An arginine stands on a helix at the binding site of the bacterial UPF0235 protein A2Z13_02755, offering a positive tip on a long, greasy stem. What should a nanobody bring to this surface? Nothing here is measured in a lab: every structure and every outcome is a computer prediction.

The target: MTGTSAAFSVRVLPRSAREEVAGIAGDAVRIRLKAPAVENRANEALVRFLSRALGVPCGQVELLAGQRTRHKVVRIHGMSREEIFRRLGLEQPPDQAASLR

The starting nanobody: QVQLVESGGGSVQAGGSLRLSCAASGNISSIRLMGWFRQAPGKEREGVAALLRIFLYEYYADSVKGRFTVSLDNAKNTVYLQMNSLKPEDTALYYCAAIGHFLFFDLDSPSDYDYWGQGTQVTVSA

A model of the two together, with the target as the first chain:
């Protein structure tokens, strides 16, 4: 049970008018935050935003890497990647090889 | 596109040490994360350690924390697993693996890794 988690890359778009998921670009989820990109404030804002958007406690949002950059890697504990996609309003991940091999 | 070749496996007595190497070749600029898995007979393949290449973040399974260390030699495109204080339960076929994407992955799930080595046997006798 309980061991479910997923990690993904985030590109923070700082100093935005709204906080929101702004789609996927390359292999990162774009997230707009009001906070500046380069301080503990951006990291705290990202964790709070994801906690609210996903409906999980902040303790289940783990910032794995990128503490000082706008490109970050986060891990969500207790939720599958499919459910994370759904709750963030993202399109289905591309997997184009599975049906023909 | 990417080839991974492990080396350094062998037999040791409990309490001993081994150092595994995984040399990467091919389109190595695409590699985002390298990791180590192991599989004991009759068990599922399990994650041991991983390294996020761009941030050098290290991840370890609870069973190996404090005993195993993952590291990277960028000049040789080689990831190492230093295994100290080995126990008989560490006996397994050890695989090097790599992820070429960051969008969604599970550090512990073999199905999320794009590239695999052939495996190298580690045997720890009591």
């Amino acid at each position: 049970m309980t061991g479910t988690s997923a990690a993904f890359s985030v590109r923070v778009l700082p100093r935005s008018a709204r906080e929101e998921v702004a789609g996927i670009a390359g292999d990162a989820v774009r997230i707009r935050l009001k906070a500046p990109a380069v301080e503990n404030r951006a990291n705290e804002a990202l964790v709070r935003f994801l906690s609210r958007a996903l409906g999980v406690p902040c303790g289940q949002v783990e910032l794995l890497a990128g503490q000082r950059t706008r490109h970050k890697v986060v891990r969500i504990h207790g939720m599958s990647r499919e459910e994370i996609f759904r709750r963030l309003g993202l399109e289905q991940p591309p997997d184009q090889a599975a049906s023909l091999r | 596109q990417v080839q991974l070749v492990e080396s350094g496996g062998g037999s040791v007595q409990a309490g001993g040490s081994l150092r595994l190497s995984c040399a990467a070749s091919g389109n190595i600029s695409s590699i985002r994360l390298m990791g180590w898995f192991r599989q004991a007979p009759g068990k599922e393949r399990e994650g041991v350690a991983a390294l996020l290449r761009i941030f050098l973040y290290e991840y370890y399974a609870d069973s190996v924390k404090g005993r195993f260390t993952v590291s990277l030699d960028n000049a040789k495109n080689t990831v190492y697993l230093q295994m100290n204080s080995l126990k008989p339960e560490d006996t397994a076929l050890y695989y090097c693996a790599a992820i070429g994407h960051f969008l969604f992955f599970d550090l512990d799930s073999p199905s999320d890794y794009d590239y695999w080595g052939q495996g190298t046997q580690v045997t720890v006798s009591a």

Numbering runs sequentially along each chain, without an antibody scheme. Our arginine is target R81, sharing its helix with I84 and F85 beside a set of strands. Every swap is in the binder, and each variant is compared with the baseline, the best design so far.

## Positions 55 and 108

Suppose we can only afford variants that improve binding. Does F55W+D108S qualify? It doesn't; predicted binding goes down, with no reliable pose. In CDR2, F55 rests on target A65, G66 and V73, while D108 in CDR3 forms a salt bridge with target R75. Tryptophan adds bulk and serine removes the charge, so either could be responsible.

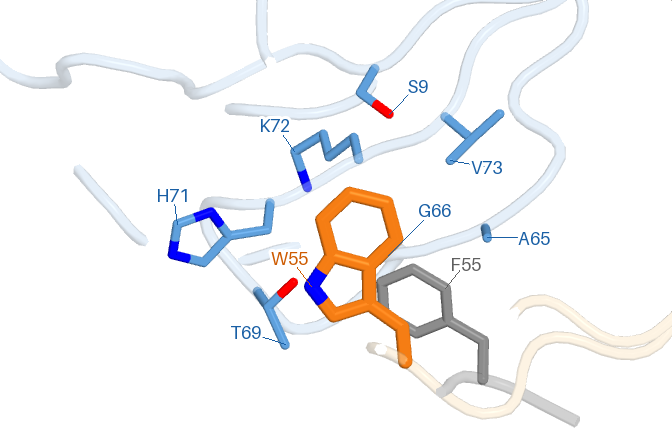
F55W near target A65, G66 and V73, with the old side chain gray, the new one orange and target residues blue. Only one of the repeated predictions is pictured each time, with dashes for its possible hydrogen bonds; only those that persist from model to model count as bonds in the text.

## Three swaps in CDR3

What is your verdict on L103I+F105Y+L107W: help, hindrance or neither? A hindrance, by prediction. Originally, L103 packs against target I24, D27 and A28, F105 pairs backbones with target A7, and L107 grazes target L64 and R75. The variant finds no convincing placement, and we cannot separate the three changes.

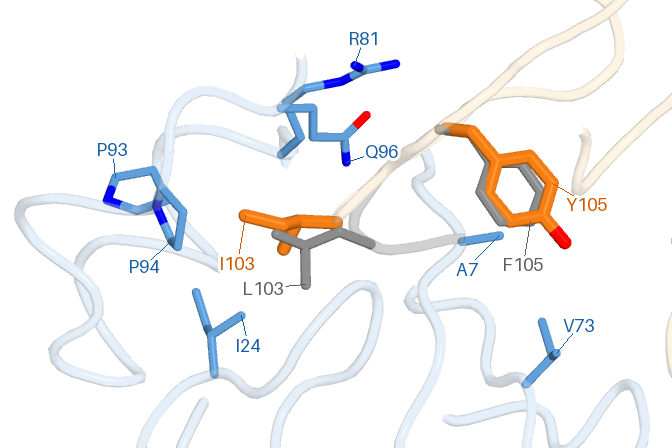
L103I+F105Y with target A7, I24, V73 and R81.

## Positions 101 and 102

Would you expect H101G+F102N to raise or lower binding? Neither; it likely stays about the same. H101 has no steady contact to lose, but the hydrogen bonds from F102 to target S9 vanish. The pose shifts, breaking the D108 bridge to target R75, while Y57 gains target A65, L103 gains target F85 and R32 packs against target D27. The gains may offset the losses. The baseline stays.

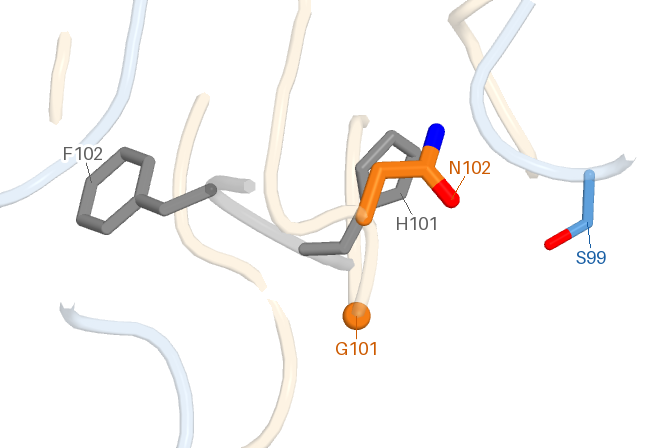
H101G+F102N near target S99, with the old binder laid onto the new pose.

## A hydroxyl at 55

Does F55Y earn a place in our budget? No; computed binding falls and the pose becomes uncertain. Tyrosine adds just a hydroxyl to the ring lying on target A65, G66 and V73. Taken with the tryptophan variant, this suggests little tolerance there for a larger, more polar ring.

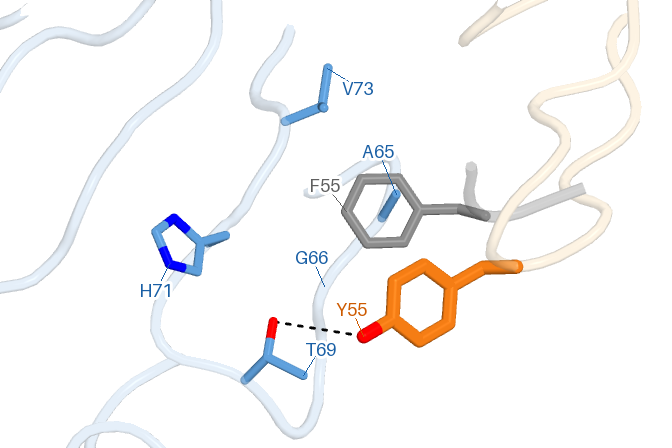
F55Y with target A65, G66, T69, H71 and V73.

## Valine at 103

Is L103V a help, a hindrance or neither? The model calls it a hindrance and cannot settle on a pose. Valine is shorter than leucine and branches nearer the backbone, so it may fit poorly against target I24, D27 and A28.

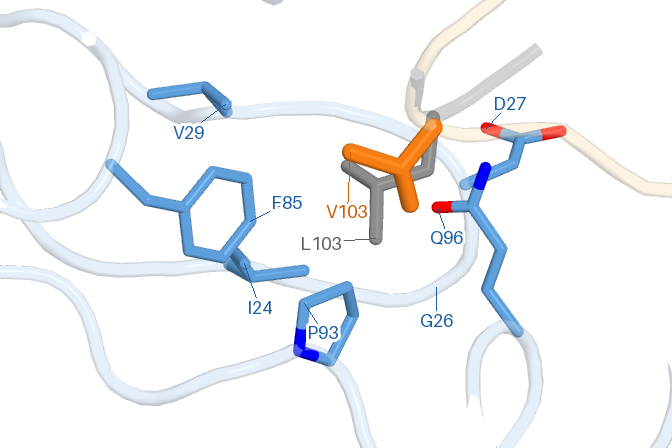
L103V with target I24, D27, V29 and F85.

## Positions 57 and 104

Which way should Y57W+F104E move binding? Down, most likely, and no dependable complex emerges. Y57 in CDR2 leans on target L64. F104 nestles among target F8, R81, I84 and F85, with a backbone hydrogen bond to R81. Glutamate might seem a partner for that arginine, but it would put charge among greasy side chains. The tryptophan could also contribute.

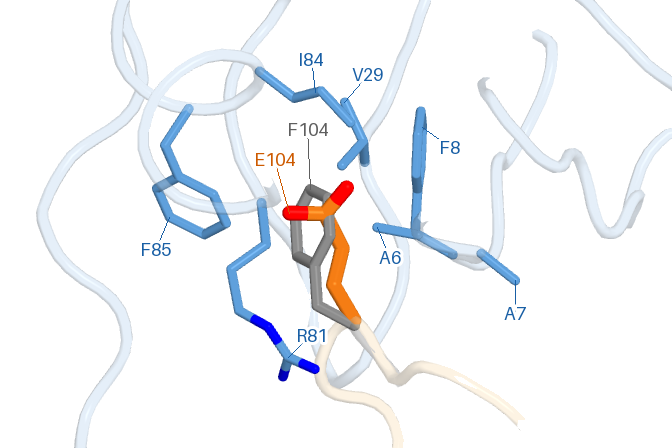
F104E, laid onto the earlier pose, with target F8, R81, I84 and F85.

## Positions 101, 102 and 106

Is H101M+F102V+D106P worth paying for? It isn't; modelled binding drops, leaving no trustworthy pose. H101 has no stable partner, F102 bonds to target S9, and D106 only brushes target S5, R75 and R81. Proline could distort the loop just after F105 pairs with the target strand, though its effect is not isolated.

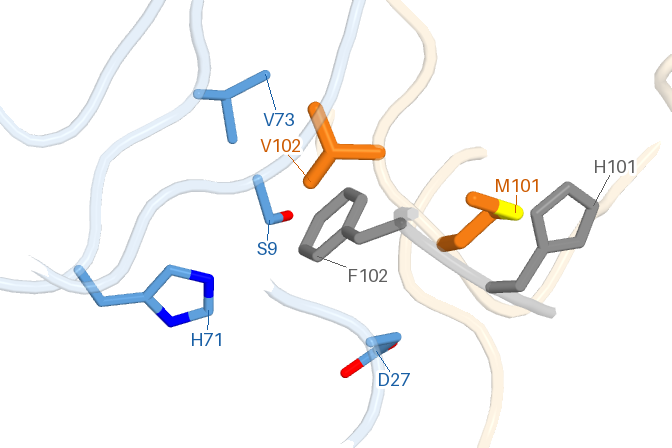
H101M+F102V, laid onto the earlier pose, with target S9, D27, H71 and V73.

## Positions 101 and 103

How do you judge H101G+L103V? It is a predicted hindrance, again without a settled placement. Valine alone already does this at the spot facing target I24, D27 and A28. Adding flexibility next door, where H101 holds nothing steadily, brings no rescue.

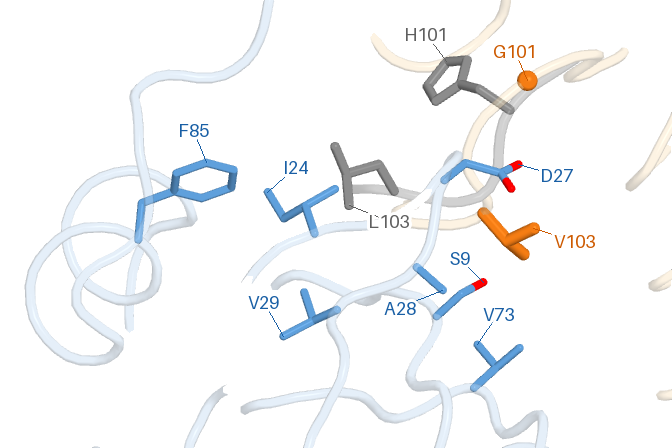
H101G+L103V, laid onto the earlier pose, with target I24, D27, A28 and F85.

## Positions 102 and 103

Should F102T+L103A strengthen or weaken binding? Weaken it, the computation says, and the docking is unresolved. F102 bonds to target S9 through its backbone, which threonine retains. Alanine, however, removes most of the side chain touching target I24, D27 and A28. That makes it the likelier suspect, without proving the case.

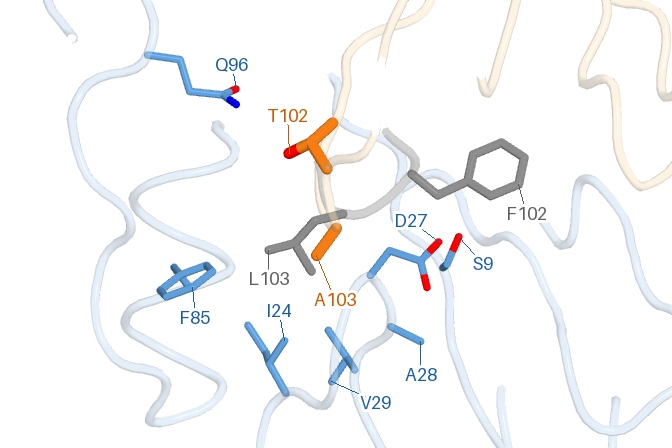
F102T+L103A with target S9, I24, D27 and A28.

## A hydroxyl at 104

Does F104Y make the cut? It doesn't; expected binding declines, and no firm pose remains. The ring survives, but the pocket formed by target F8, R81, I84 and F85 must now accept a hydroxyl. Presumably it lacks the room or a hydrogen-bonding partner.

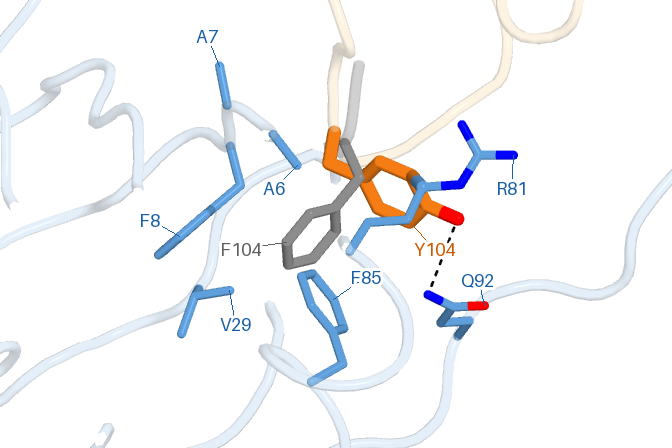
F104Y with target A6, F8, R81 and F85.

## CDR1 and position 101

Does I28T+L33A+H101N help or hinder? It hinders, in the prediction, and the binder has no clear position. None of these residues, two in CDR1 and one in CDR3, touches the target steadily beforehand, so contacts do not explain the result.

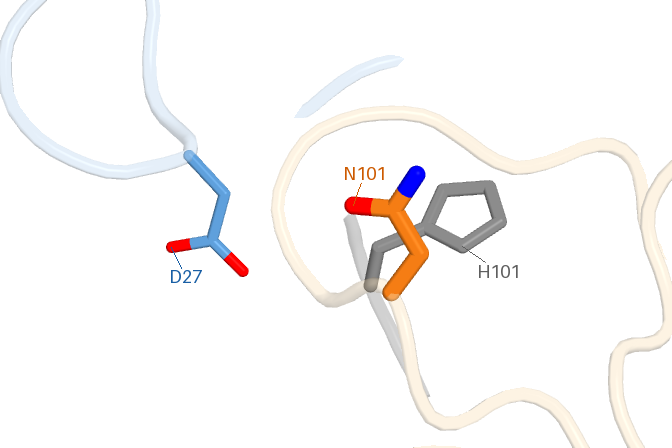
H101N, laid onto the earlier pose, near target D27.

## Positions 100 and 102

Would G100R+F102T raise or lower binding? Raise it greatly, by prediction, and it becomes the baseline. G100 has no steady partner, and its replacement arginine sits near the like charge of target R101. T102 gives up the bonds to target S9 and merely skims target D27, S99 and R101.

So where is the gain? Perhaps in the neighbors: H101 now hydrogen-bonds to target D27, L103 trades target D27 for F85, and Y57 adds target A65, although F104 loses its backbone bond to target R81. The loop may be seated better, but neither swap can claim the credit alone.

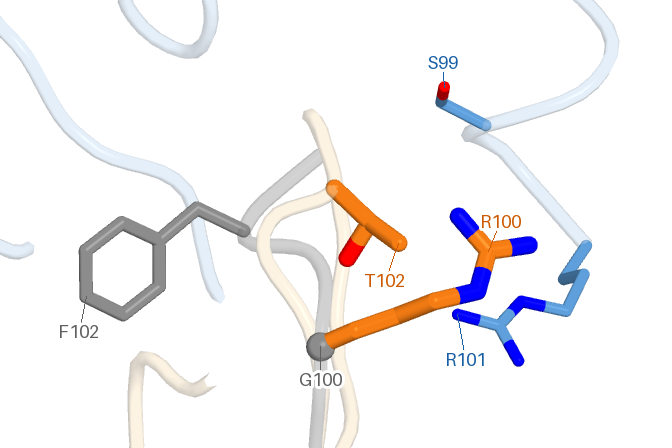
G100R+F102T near target S99 and R101, with the old binder laid onto the new pose.

## Positions 104 and 112

Would you spend on F104M+D112G? Better not; predicted binding falls sharply, with no credible pose. Flexible methionine replaces the ring packed against target F8, R81, I84, F85 and now L100. Glycine erases the salt bridge from D112 to target R81. Both holds on that arginine change together.

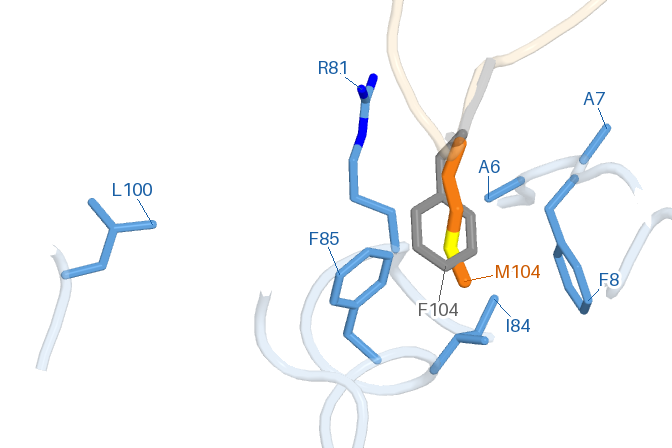
F104M with target F8, R81, I84, F85 and L100.

## Leucine at 32

And R32L: help, hindrance or neither? A predicted help, and our new baseline. R32 in CDR1 gives up a salt bridge to target D27 and a hydrogen bond to target S9, and leucine makes no lasting contact. Meanwhile, F104 recovers its backbone bond to target R81, L103 exchanges target I24 and L100 for D27, and H101 lets go of target D27. Removing the arginine may let CDR3 settle differently; a salt bridge is not automatically an asset.

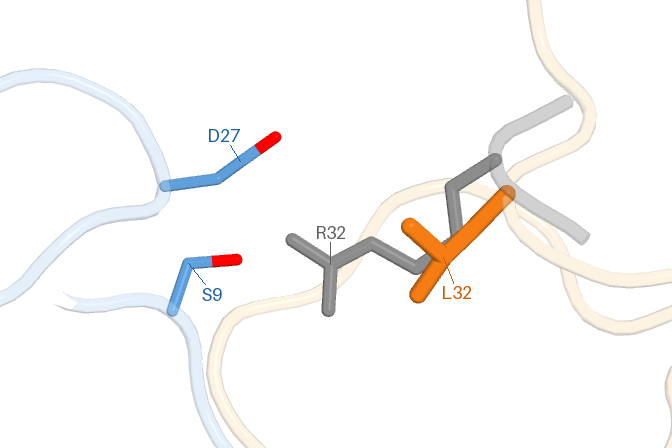
R32L with target S9 and D27.

## Position 103 in the current loop

On this baseline, should L103V lift or lower binding? Lower it steeply, according to the model. Leucine touches target D27, A28 and F85, whereas valine reaches only target I24. H101 gains a bond to target D27 and packing on target L100, without making up the difference. Leucine's reach seems to matter.

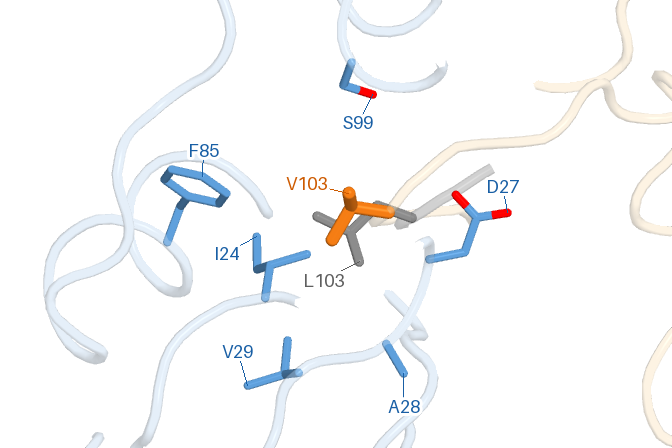
L103V with target I24, D27, A28 and F85.

## Tyrosine at 102

Does T102Y qualify for our budget? No; computed binding goes down. Threonine hardly meets target D27, while tyrosine packs on target R101, which also gains a salt bridge from D112, and H101 bonds to target D27. But L103 loses target D27 and A28, and L52 in CDR2 loses target V73. The new contacts apparently cost more valuable ones.

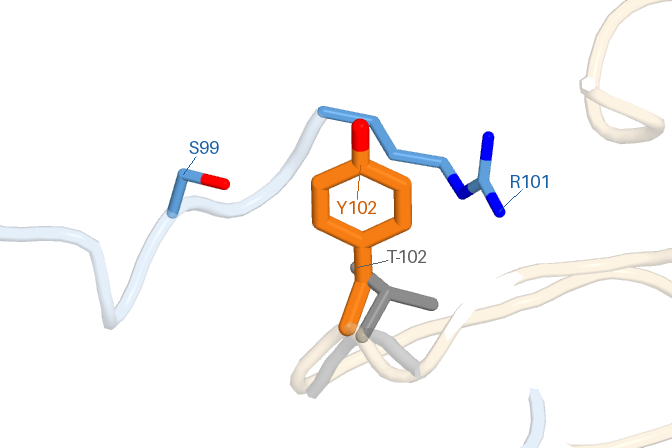
T102Y with target S99 and R101.

## Another pair at 104 and 112

What do you make of F104I+D112N? A major predicted hindrance, with no assured placement. Isoleucine stays greasy but cannot present a flat ring to target F8, R81, I84 and F85. Asparagine keeps aspartate's shape but lacks its charge for target R81. Either loss could matter.

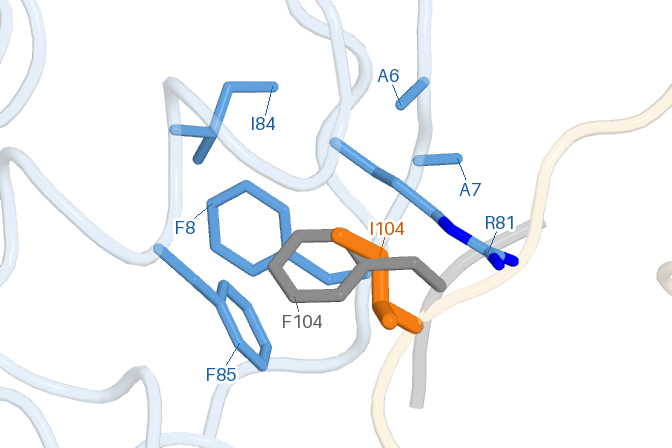
F104I with target F8, R81, I84 and F85.

## Positions 33, 99 and 106

Would L33A+I99M+D106N be expected to raise or lower binding? Raise it, most likely, so all three carry forward. Positions 33 and 99 have no steady target contact before or after. D106, by now bonded to target S5 and bridged to target R75, becomes a neutral asparagine that bonds to the backbone of S5. F104 adds target A6, while L103 releases target D27. Closer seating along the strand is plausible, but no swap is isolated.

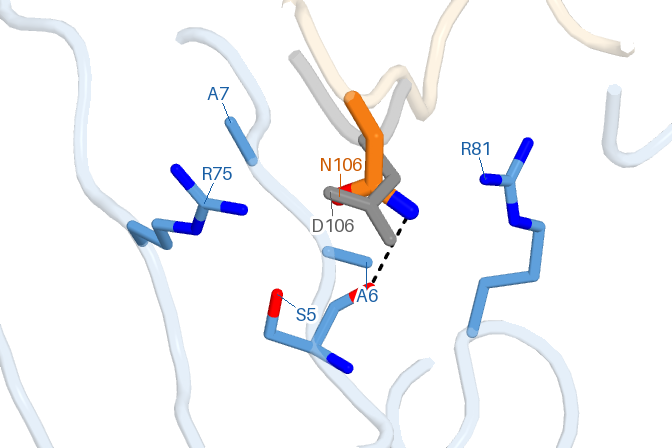
D106N with target S5, A6, A7, R75 and R81.

## What does this target want?

The best design carries R32L+L33A+I99M+G100R+F102T+D106N. Its modelled interface is confident, and its predicted binding is far better than the start's.

Its sequence: QVQLVESGGGSVQAGGSLRLSCAASGNISSILAMGWFRQAPGKEREGVAALLRIFLYEYYADSVKGRFTVSLDNAKNTVYLQMNSLKPEDTALYYCAAMRHTLFFNLDSPSDYDYWGQGTQVTVSA

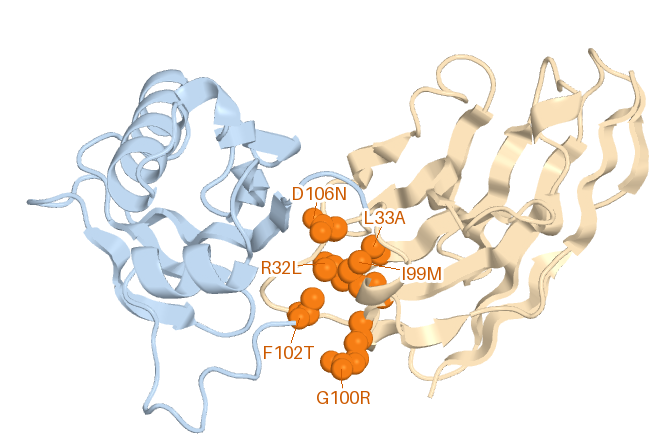
The final complex, target pale blue and binder pale orange, with side chains that differ from the start as orange spheres.

The predictions favor phenylalanine at binder 104, among target A6, F8, R81, I84 and F85, with leucine at 103 reaching target A28 and F85. CDR2 supplies another greasy patch: L52 on target V73, F55 on target A65, G66, H71 and V73, and Y57 on target L64 and A65.

Around these, the favored design pairs F105's backbone with target A7 and bonds N106 to target S5 and H101 to target D27. D112 answers target R81 with a negative charge, though it is never tested alone. Its leucine at 32 is preferred to arginine, and R100 with T102 is supported as a pair.

The predictions argue against hydroxyls on the rings at 55 and 104, shortening 103, and tyrosine at 102. They favor preserving the close hydrophobic fit, even at the price of salt bridges to target D27 and R75.